Reshaping a minibinder against a VapC family toxin

The starting design is a 73-residue minibinder that lays a beta strand along its target, a VapC family toxin from a type II toxin-antitoxin system of Pseudomonadota. Nothing here has been made or tested in a lab, so structures and outcomes alike are predictions.

Target sequence: MIGLDTNVLVRLLTADDENQLEAATRMMTPFEGIAHSFYINDMVLVELVWVLRRLYGFAREDCLLAIQALLNSDAYAFEDRARLAVILNLCKEQEHDFADAMIVFKNTAASCEYTATFDKAMSGLLYVKVI

Starting binder: MRRRRERVAFLVEFRYKKTGRVTYVAIFPADDDDDDEDVNEEKARRRAERYERRFLKQLPNFTATITKIRLRR

Predicted structure:
């Protein structure tokens, strides 16, 4: 199993650099037909959304679609696939920011009583306290 | 100028021939600049088609589908 950084994943998703895309696809060749060969951690997912929005002009909904497409692909393994699926559905239904939801859900998974924040927009997520 | 409620994108899915399962994906949103929506859609389609050809040249045991999707909000 091979870990991916954000830039490799961006090349695969957007194909905006021919040489780096060719290198990435060459890396993938030995794993052809092997499920869950490439690991995407939660830090990479959060950075991916930021890069796609800020540098590639993706709308919020495009970023959520991209993450859903990665979840639907059998090439990738994640830290917690079930948690990620819940976060995606929540963000689509309730318009929460993806990074905010990731922060709150990971803090809750670590048995934090609540997530403290100055951001009133986060108050709609469970176990959040605006201070 | 009002923003449209929909944005076009092209989703490319690569399926492994032996399993029929989606293995890799790419997404090509149409640019959201002020001009020529048909031109921006066609540019995104051409980028998706170019990626499809390059991917399948490198990994010929996959098949590909390109789907135009509409994203809201």
């Amino acid at each position: 199993m091979i870990g991916l950084d954000t830039n490799v994943l961006v090349r695969l998703l957007t194909a905006d650099d021919e040489n780096q895309l060719e290198a990435a696809t060459r890396m993938m060749t030995p794993f052809e037909g092997i499920a869950h060969s490439f690991y995407i951690n939660d830090m990479v997912l959060v950075e991916l959304v930021w890069v796609l929005r800020r540098l590639y002009g993706f709308a919020r909904e495009d970023c959520l679609l991209a993450i859903q497409a990665l979840l639907n692909s059998d090439a990738y393994a994640f830290e917690d696939r079930a948690r990620l699926a819940v976060i995606l559905n929540l963000c689509k239904e309730q318009e929460h920011d993806f990074a905010d939801a990731m922060i709150v859900f990971k803090n809750t998974a670590a048995s934090c009583e609540y997530t403290a924040t100055f951001d009133k927009a986060m108050s709609g997520l469970l176990y959040v306290k605006v201070i | 100028m009002r923003r449209r409620r929909e944005r076009v994108a092209f989703l490319v899915e690569f399926r492994y021939k032996k399993t029929g399962r989606v293995t890799y994906v790419a997404i090509f949103p149409a640019d959201d600049d002020d001009d020529d929506e048909d031109v921006n859609e066609e540019k995104a389609r051409r980028r998706a088609e170019r990626y499809e050809r390059r991917f399948l040249k490198q990994l010929p045991n996959f098949t590909a589908t390109i789907t135009k999707i509409r994203l809201r909000r």

The binder's second strand runs through the interface, with backbone hydrogen bonds from I27 to target L13 and from V22, just before the strand, to target D74. The binder's first helix rests Y51, R54 and F55 against the target stretch from A15 to M28, while binder Y16, N61 and F62 gather around target E32.

Trial 1 changes T to G at position 23, in the second strand, and R to Y at position 54, in the helix, and the result is expected to be a much stronger binder. Where T23 rested against target A75, G23 forms a backbone hydrogen bond with it. Position 54 trades a salt bridge with target E18 for packing on target L21 and a hydrogen bond to target T25. Binder V22, Y24 and V25 also gain contacts, suggesting a better seated strand. Neither substitution can be credited alone, and both pass into the incumbent, the best design so far and the basis of each new trial.

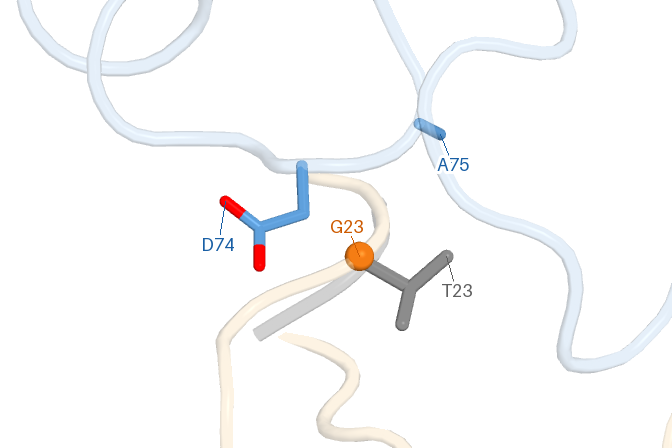
T to G at position 23 beside target D74 and A75, with the old side chain gray, the new residue orange and the target blue. Here and below, any dashes link polar atoms that lie close in one sampled model; the text goes by what most predictions agree on, which may be fewer bonds.

Trial 2 swaps R for K at position 21, in the loop before that strand, and a much weaker binder is expected. R21 lies against target D74 and forms a salt bridge with it, whereas the variant has no reliably predicted placement. Lysine keeps the charge, so arginine's reach or its broad hydrogen-bonding tip may be what counts.

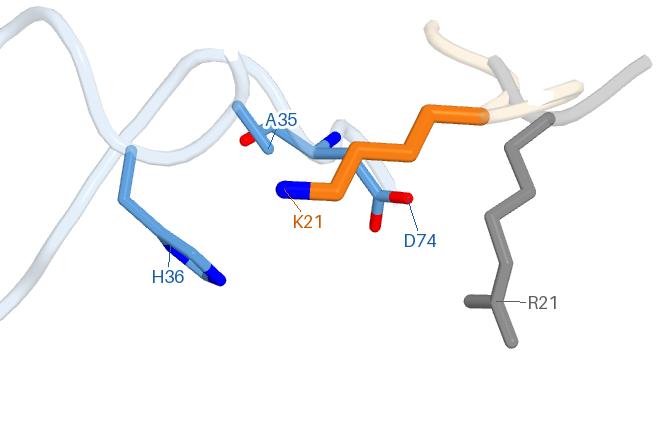
R to K at position 21, laid onto the earlier pose near target A35, H36 and D74.

In trial 3, F to Y at position 62, in the third strand, is expected to make a stronger binder. The ring still leans on target E32, and the added hydroxyl bonds to the backbone of target G33. That bond plausibly outweighs the contacts lost between binder L59 and target M28 and between binder N61's backbone and target E32. Y62 joins the incumbent.

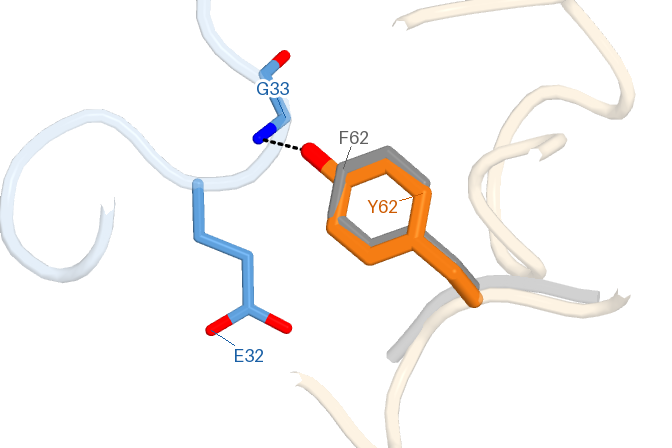
F to Y at position 62, with target E32 and G33.

Trial 4 follows with Y to D at position 62, which is expected to be a far weaker binder. No convincing complex emerges. Aspartate removes the ring that touched target E32 and would put a negative charge near that glutamate, either of which could hurt.

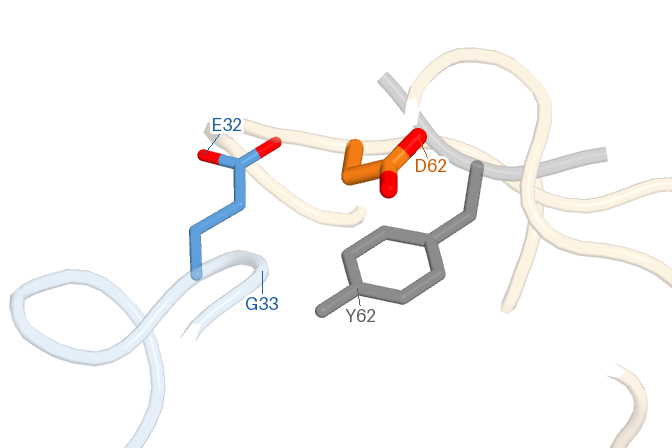
Y to D at position 62, overlaid on the earlier pose beside target E32 and G33.

Trial 5 turns F to V at position 55, in the helix, and the prediction is a much weaker binder. F55 presses against target M28, a favorable pairing of aromatic ring and methionine. Valine is probably too short to reach and is less suited to a helix, and the variant cannot be placed with confidence.

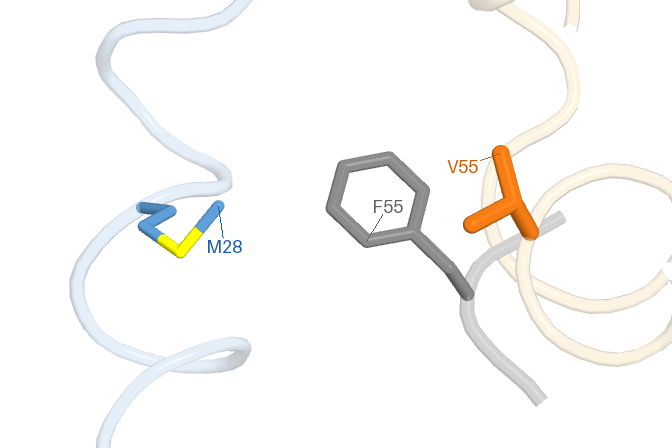
F to V at position 55, set on the earlier pose next to target M28.

Trial 6 combines Y to I at position 51 with Y to F at position 54, giving what is expected to be a far weaker binder. Both helix tyrosines touch target L21, and Y51 also meets target A15 and bonds to the backbone of target L12. The variant's placement is uncertain, so the contacts cannot say which substitution does the damage.

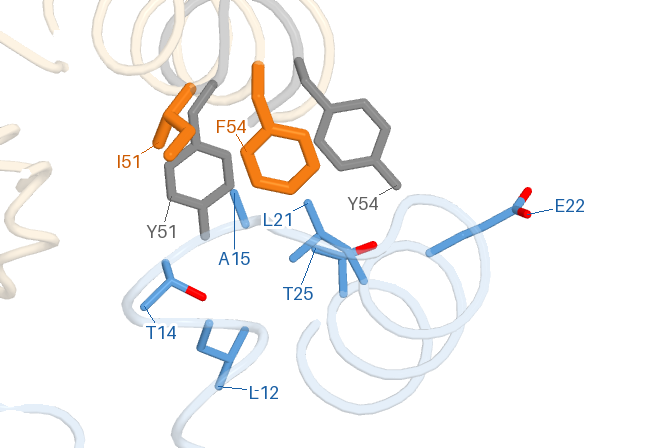
Y to I at position 51 and Y to F at position 54, laid onto the earlier pose near target L12, A15, L21 and T25.

With F to L at position 28, trial 7 is expected to yield a much weaker binder. In the incumbent this second-strand ring sits against target T14, while the leucine variant finds no dependable pose. Both side chains are hydrophobic, which suggests that size or flatness matters here.

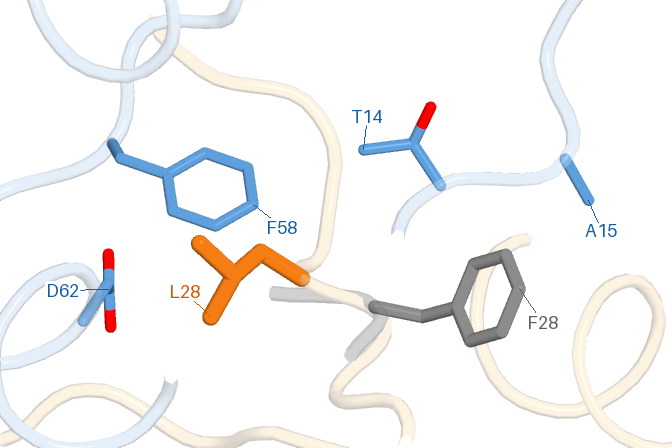
F to L at position 28, overlaid on the earlier pose among target T14, A15, F58 and D62.

Trial 8 puts H in place of Y at both positions 51 and 62, and a far weaker binder is expected. The substitutions remove the hydroxyls that reach the target backbone at L12 and G33. With no trustworthy complex to inspect, this trial alone cannot divide the blame.

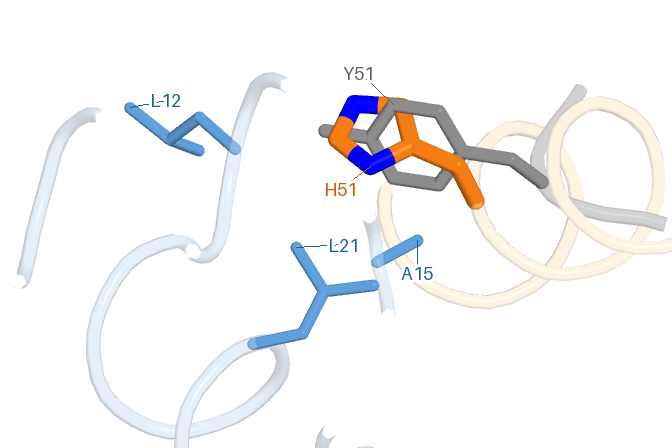
Y to H at position 51, with target L12, A15 and L21.

Trial 9 pairs G to K at position 23 with Y to P at position 54, and the variant is expected to be a much weaker binder. K23 gains a salt bridge to target D74 and hydrogen bonds to the backbone of target E32 and I34. However, P54 lets go of target L21, and binder Y24 loses target F38, A75 and Y76. Proline may distort the helix, though the lysine could also contribute. Attractive new contacts at one position can coexist with a poorer interface overall.

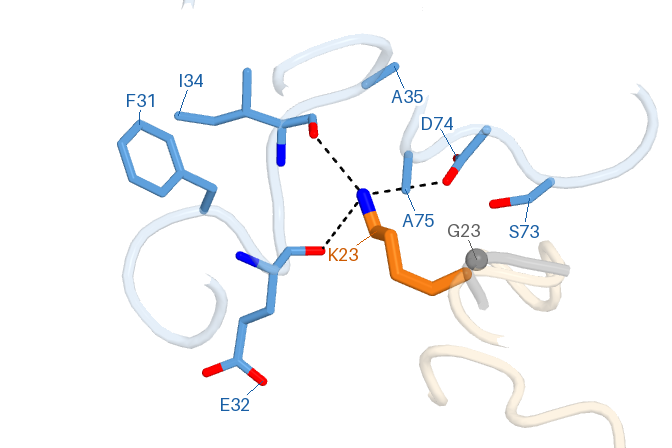
G to K at position 23, with target residues including E32, I34, S73 and D74.

Trial 10 makes Y to H at position 62 by itself, and this too is expected to be a far weaker binder, with no clear placement. The smaller ring may be unable to cover target E32 as tyrosine does. This substitution is enough to account for the outcome of trial 8.

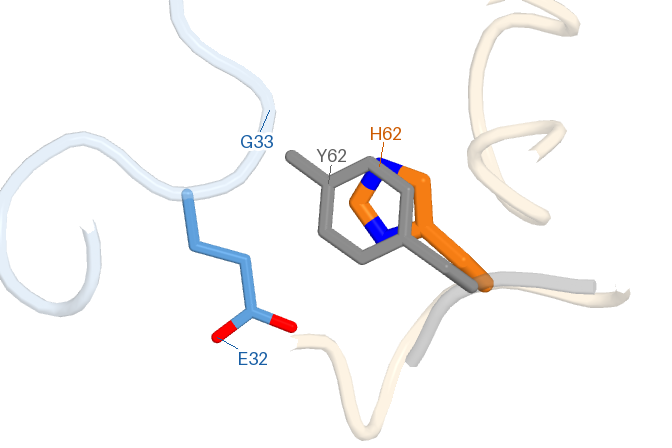
Y to H at position 62, laid onto the earlier pose by target E32 and G33.

Trial 11 changes G to Q at position 23, and a stronger binder is expected. In place of glycine's backbone bond to target A75, glutamine hydrogen-bonds to target D74 and to the backbone of target G33 and I34. Binder I27 also picks up target F58. A flexible side chain ending in an amide seems well suited to the exposed backbone of this target loop. Q23 enters the incumbent.

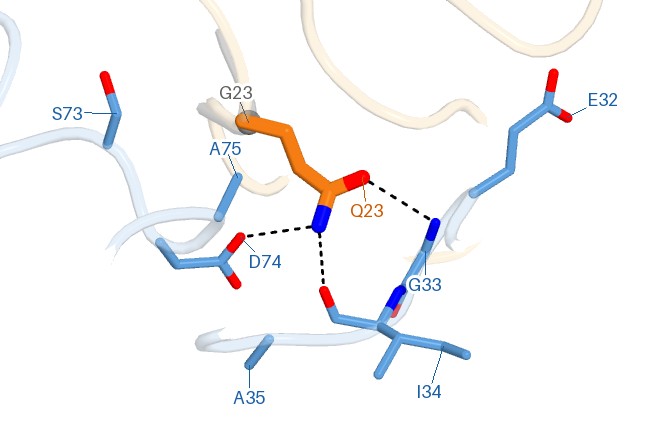
G to Q at position 23, with target residues including G33, I34, D74 and A75.

In trial 12, V to L at position 25 is expected to give a much weaker binder. V25, in the second strand, nestles against target A69 and L70, and the variant has no credible docked arrangement. Leucine may be too long for the space, and it lacks the beta branching that suits valine to a strand.

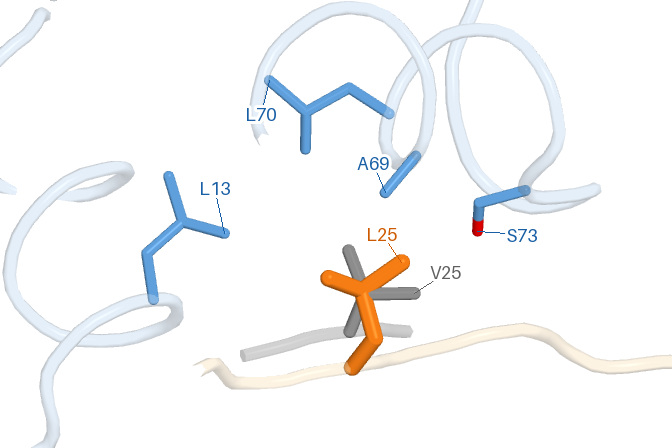
V to L at position 25, with target L13, A69, L70 and S73.

Trial 13 brings Y to W at position 24 and V to A at position 25, and the expectation is a weaker binder. Y24 spans target M28, F38, A75 and Y76, but W24 keeps only M28. A25 merely grazes the target, and binder Q23 loses its bonds to the target backbone. An oversized ring and an underfilled space are both possible causes.

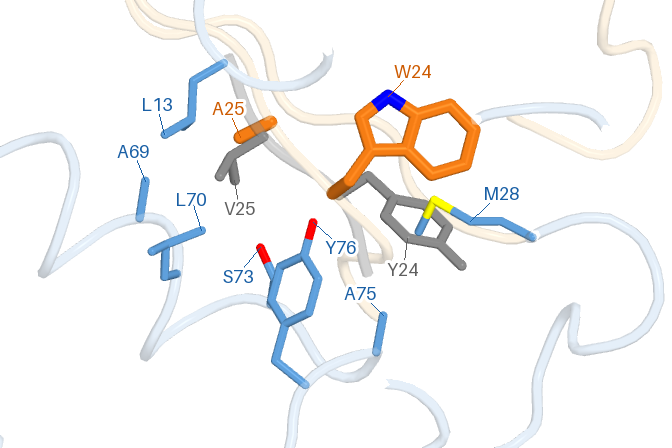
Y to W at position 24 and V to A at position 25, near target M28, A69, L70 and Y76.

Trial 14 tries Y to H at position 51 alone, and it is expected to be about as strong a binder as the incumbent. Histidine loses the bond to the backbone of target L12 but still lies against target A15 and L21. Ring packing therefore appears to matter more here than the hydroxyl. The incumbent keeps Y51.

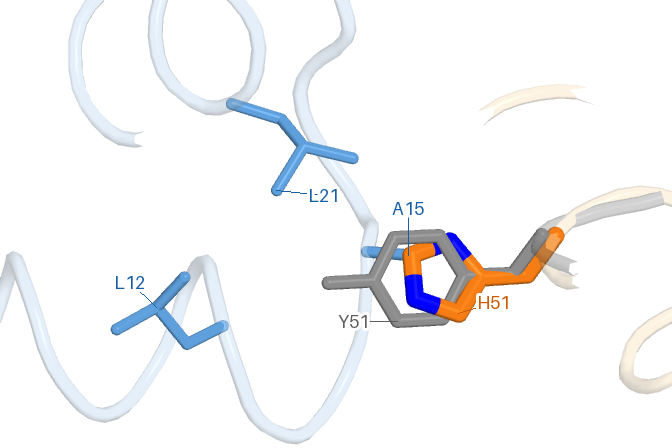
Y to H at position 51, beside target L12, A15 and L21.

Trial 15, Y to L at position 24, is expected to produce a weaker binder. Like tryptophan, leucine holds on to target M28 but gives up target F38, A75 and Y76, and binder V25, F28 and Y54 lose packing too. Hydrophobicity alone seems insufficient at this site.

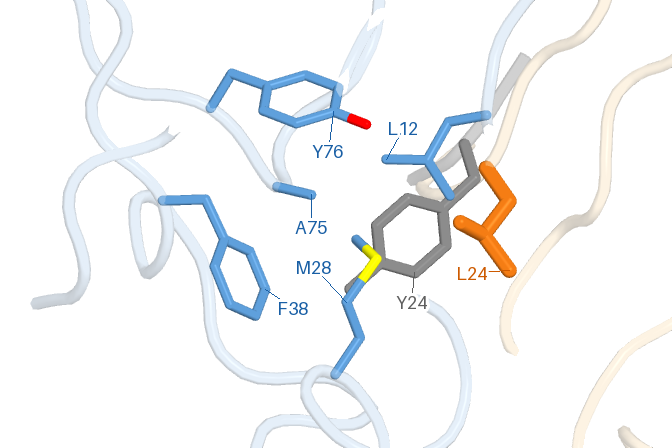
Y to L at position 24, with target L12, M28, F38, A75 and Y76.

Trial 16 joins Y to H at position 51 with Q to T at position 58, and the variant is expected to be neither a stronger nor a weaker binder. H51 again retains target A15 and L21. Position 58, in the helix, only brushes target T25 with either side chain, so there is probably little to lose. Neither substitution is kept.

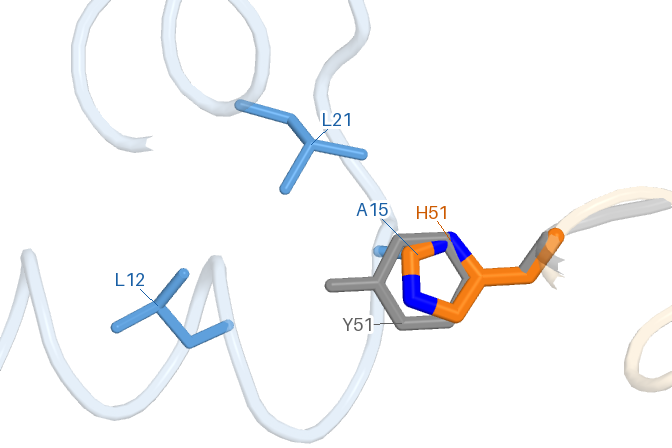
Y to H at position 51, shown against target L12, A15 and L21.

Trial 17 changes Y to H at position 24, and expected binding strength stays about level. H24 packs against target M28 and F38 and hydrogen-bonds to target Y76. It preserves more of tyrosine's footprint than leucine or tryptophan does, which may explain why it is tolerated. Y24 stays in the incumbent.

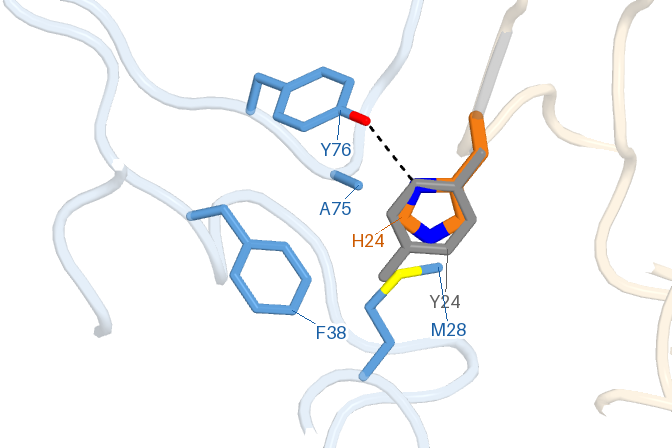
Y to H at position 24, with target M28, F38, A75 and Y76.

In trial 18, R to G at position 5 and Y to H at position 51 are expected to give a binder of similar strength. Position 5 lies in a loop with no lasting hold on the target before or after, and H51 still rests on target A15 and L21. The incumbent is unchanged.

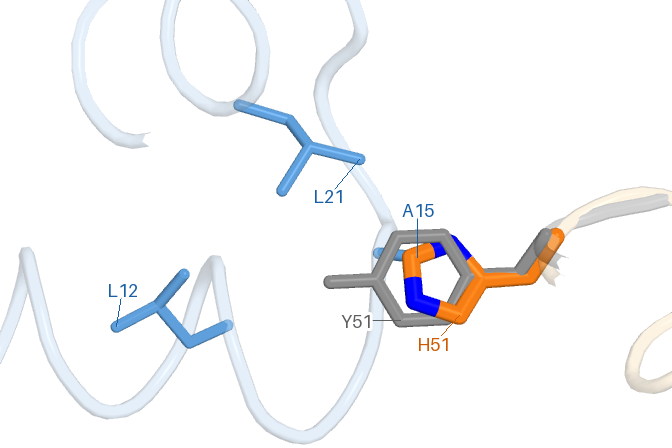
Y to H at position 51, near target L12, A15 and L21.

Trial 19 makes Y to R at position 62, and a much weaker binder is expected. A positive charge might seem a natural partner for target E32, yet the variant settles into no reliable pose. As with aspartate and histidine, the likely loss is the packing of a six-membered aromatic ring against that glutamate.

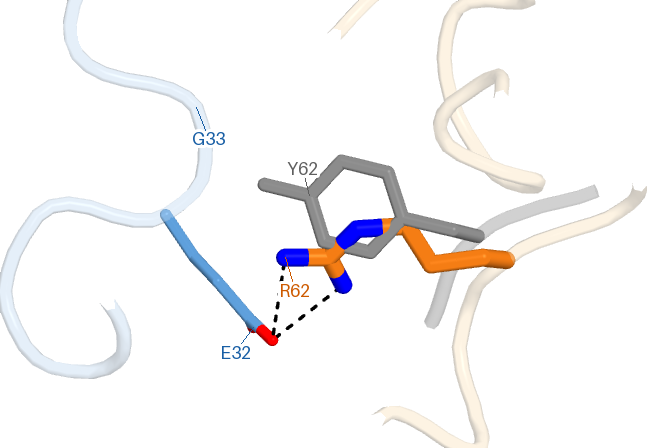
Y to R at position 62, laid onto the earlier pose beside target E32 and G33.

The best design overall is the incumbent from trial 11, which is expected to be a much stronger binder than the start. It carries T to Q at position 23, R to Y at position 54 and F to Y at position 62.

Final binder: MRRRRERVAFLVEFRYKKTGRVQYVAIFPADDDDDDEDVNEEKARRRAERYERYFLKQLPNYTATITKIRLRR

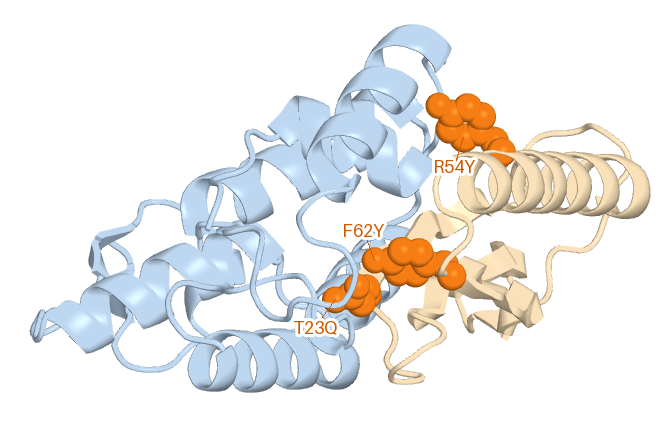
The whole final complex, with the target pale blue, the binder pale orange and the side chains that differ from the start as orange spheres.

Against this target, the predictions favor a strand held by backbone hydrogen bonds to target L13 and D74 and lined with closely fitting side chains. On the binder, that means arginine at 21 for target D74, glutamine at 23 for the backbone of target G33 and I34, and tyrosine or histidine at 24 for target M28, F38 and Y76. Valine at 25 suits target A69 and L70, and phenylalanine at 28 lies against target T14.

On the binder's helix, they favor rings: tyrosine or histidine at 51 and phenylalanine at 55, facing target A15, L21 and M28. Tyrosine at 54 fits this pattern, though its effect is never isolated. At 62, tyrosine does best against target E32, followed by phenylalanine, although its bond to target G33 does not persist in the final model. Binder positions 5 and 58 seem to matter little.

The predictions argue against aspartate, histidine or arginine at 62, valine at 55, leucine at 24 and probably proline in the helix. They also warn against substitutions that look mild, since lysine at 21 and leucine at 25 or 28 each preserve charge or hydrophobicity and are still expected to make a much weaker binder.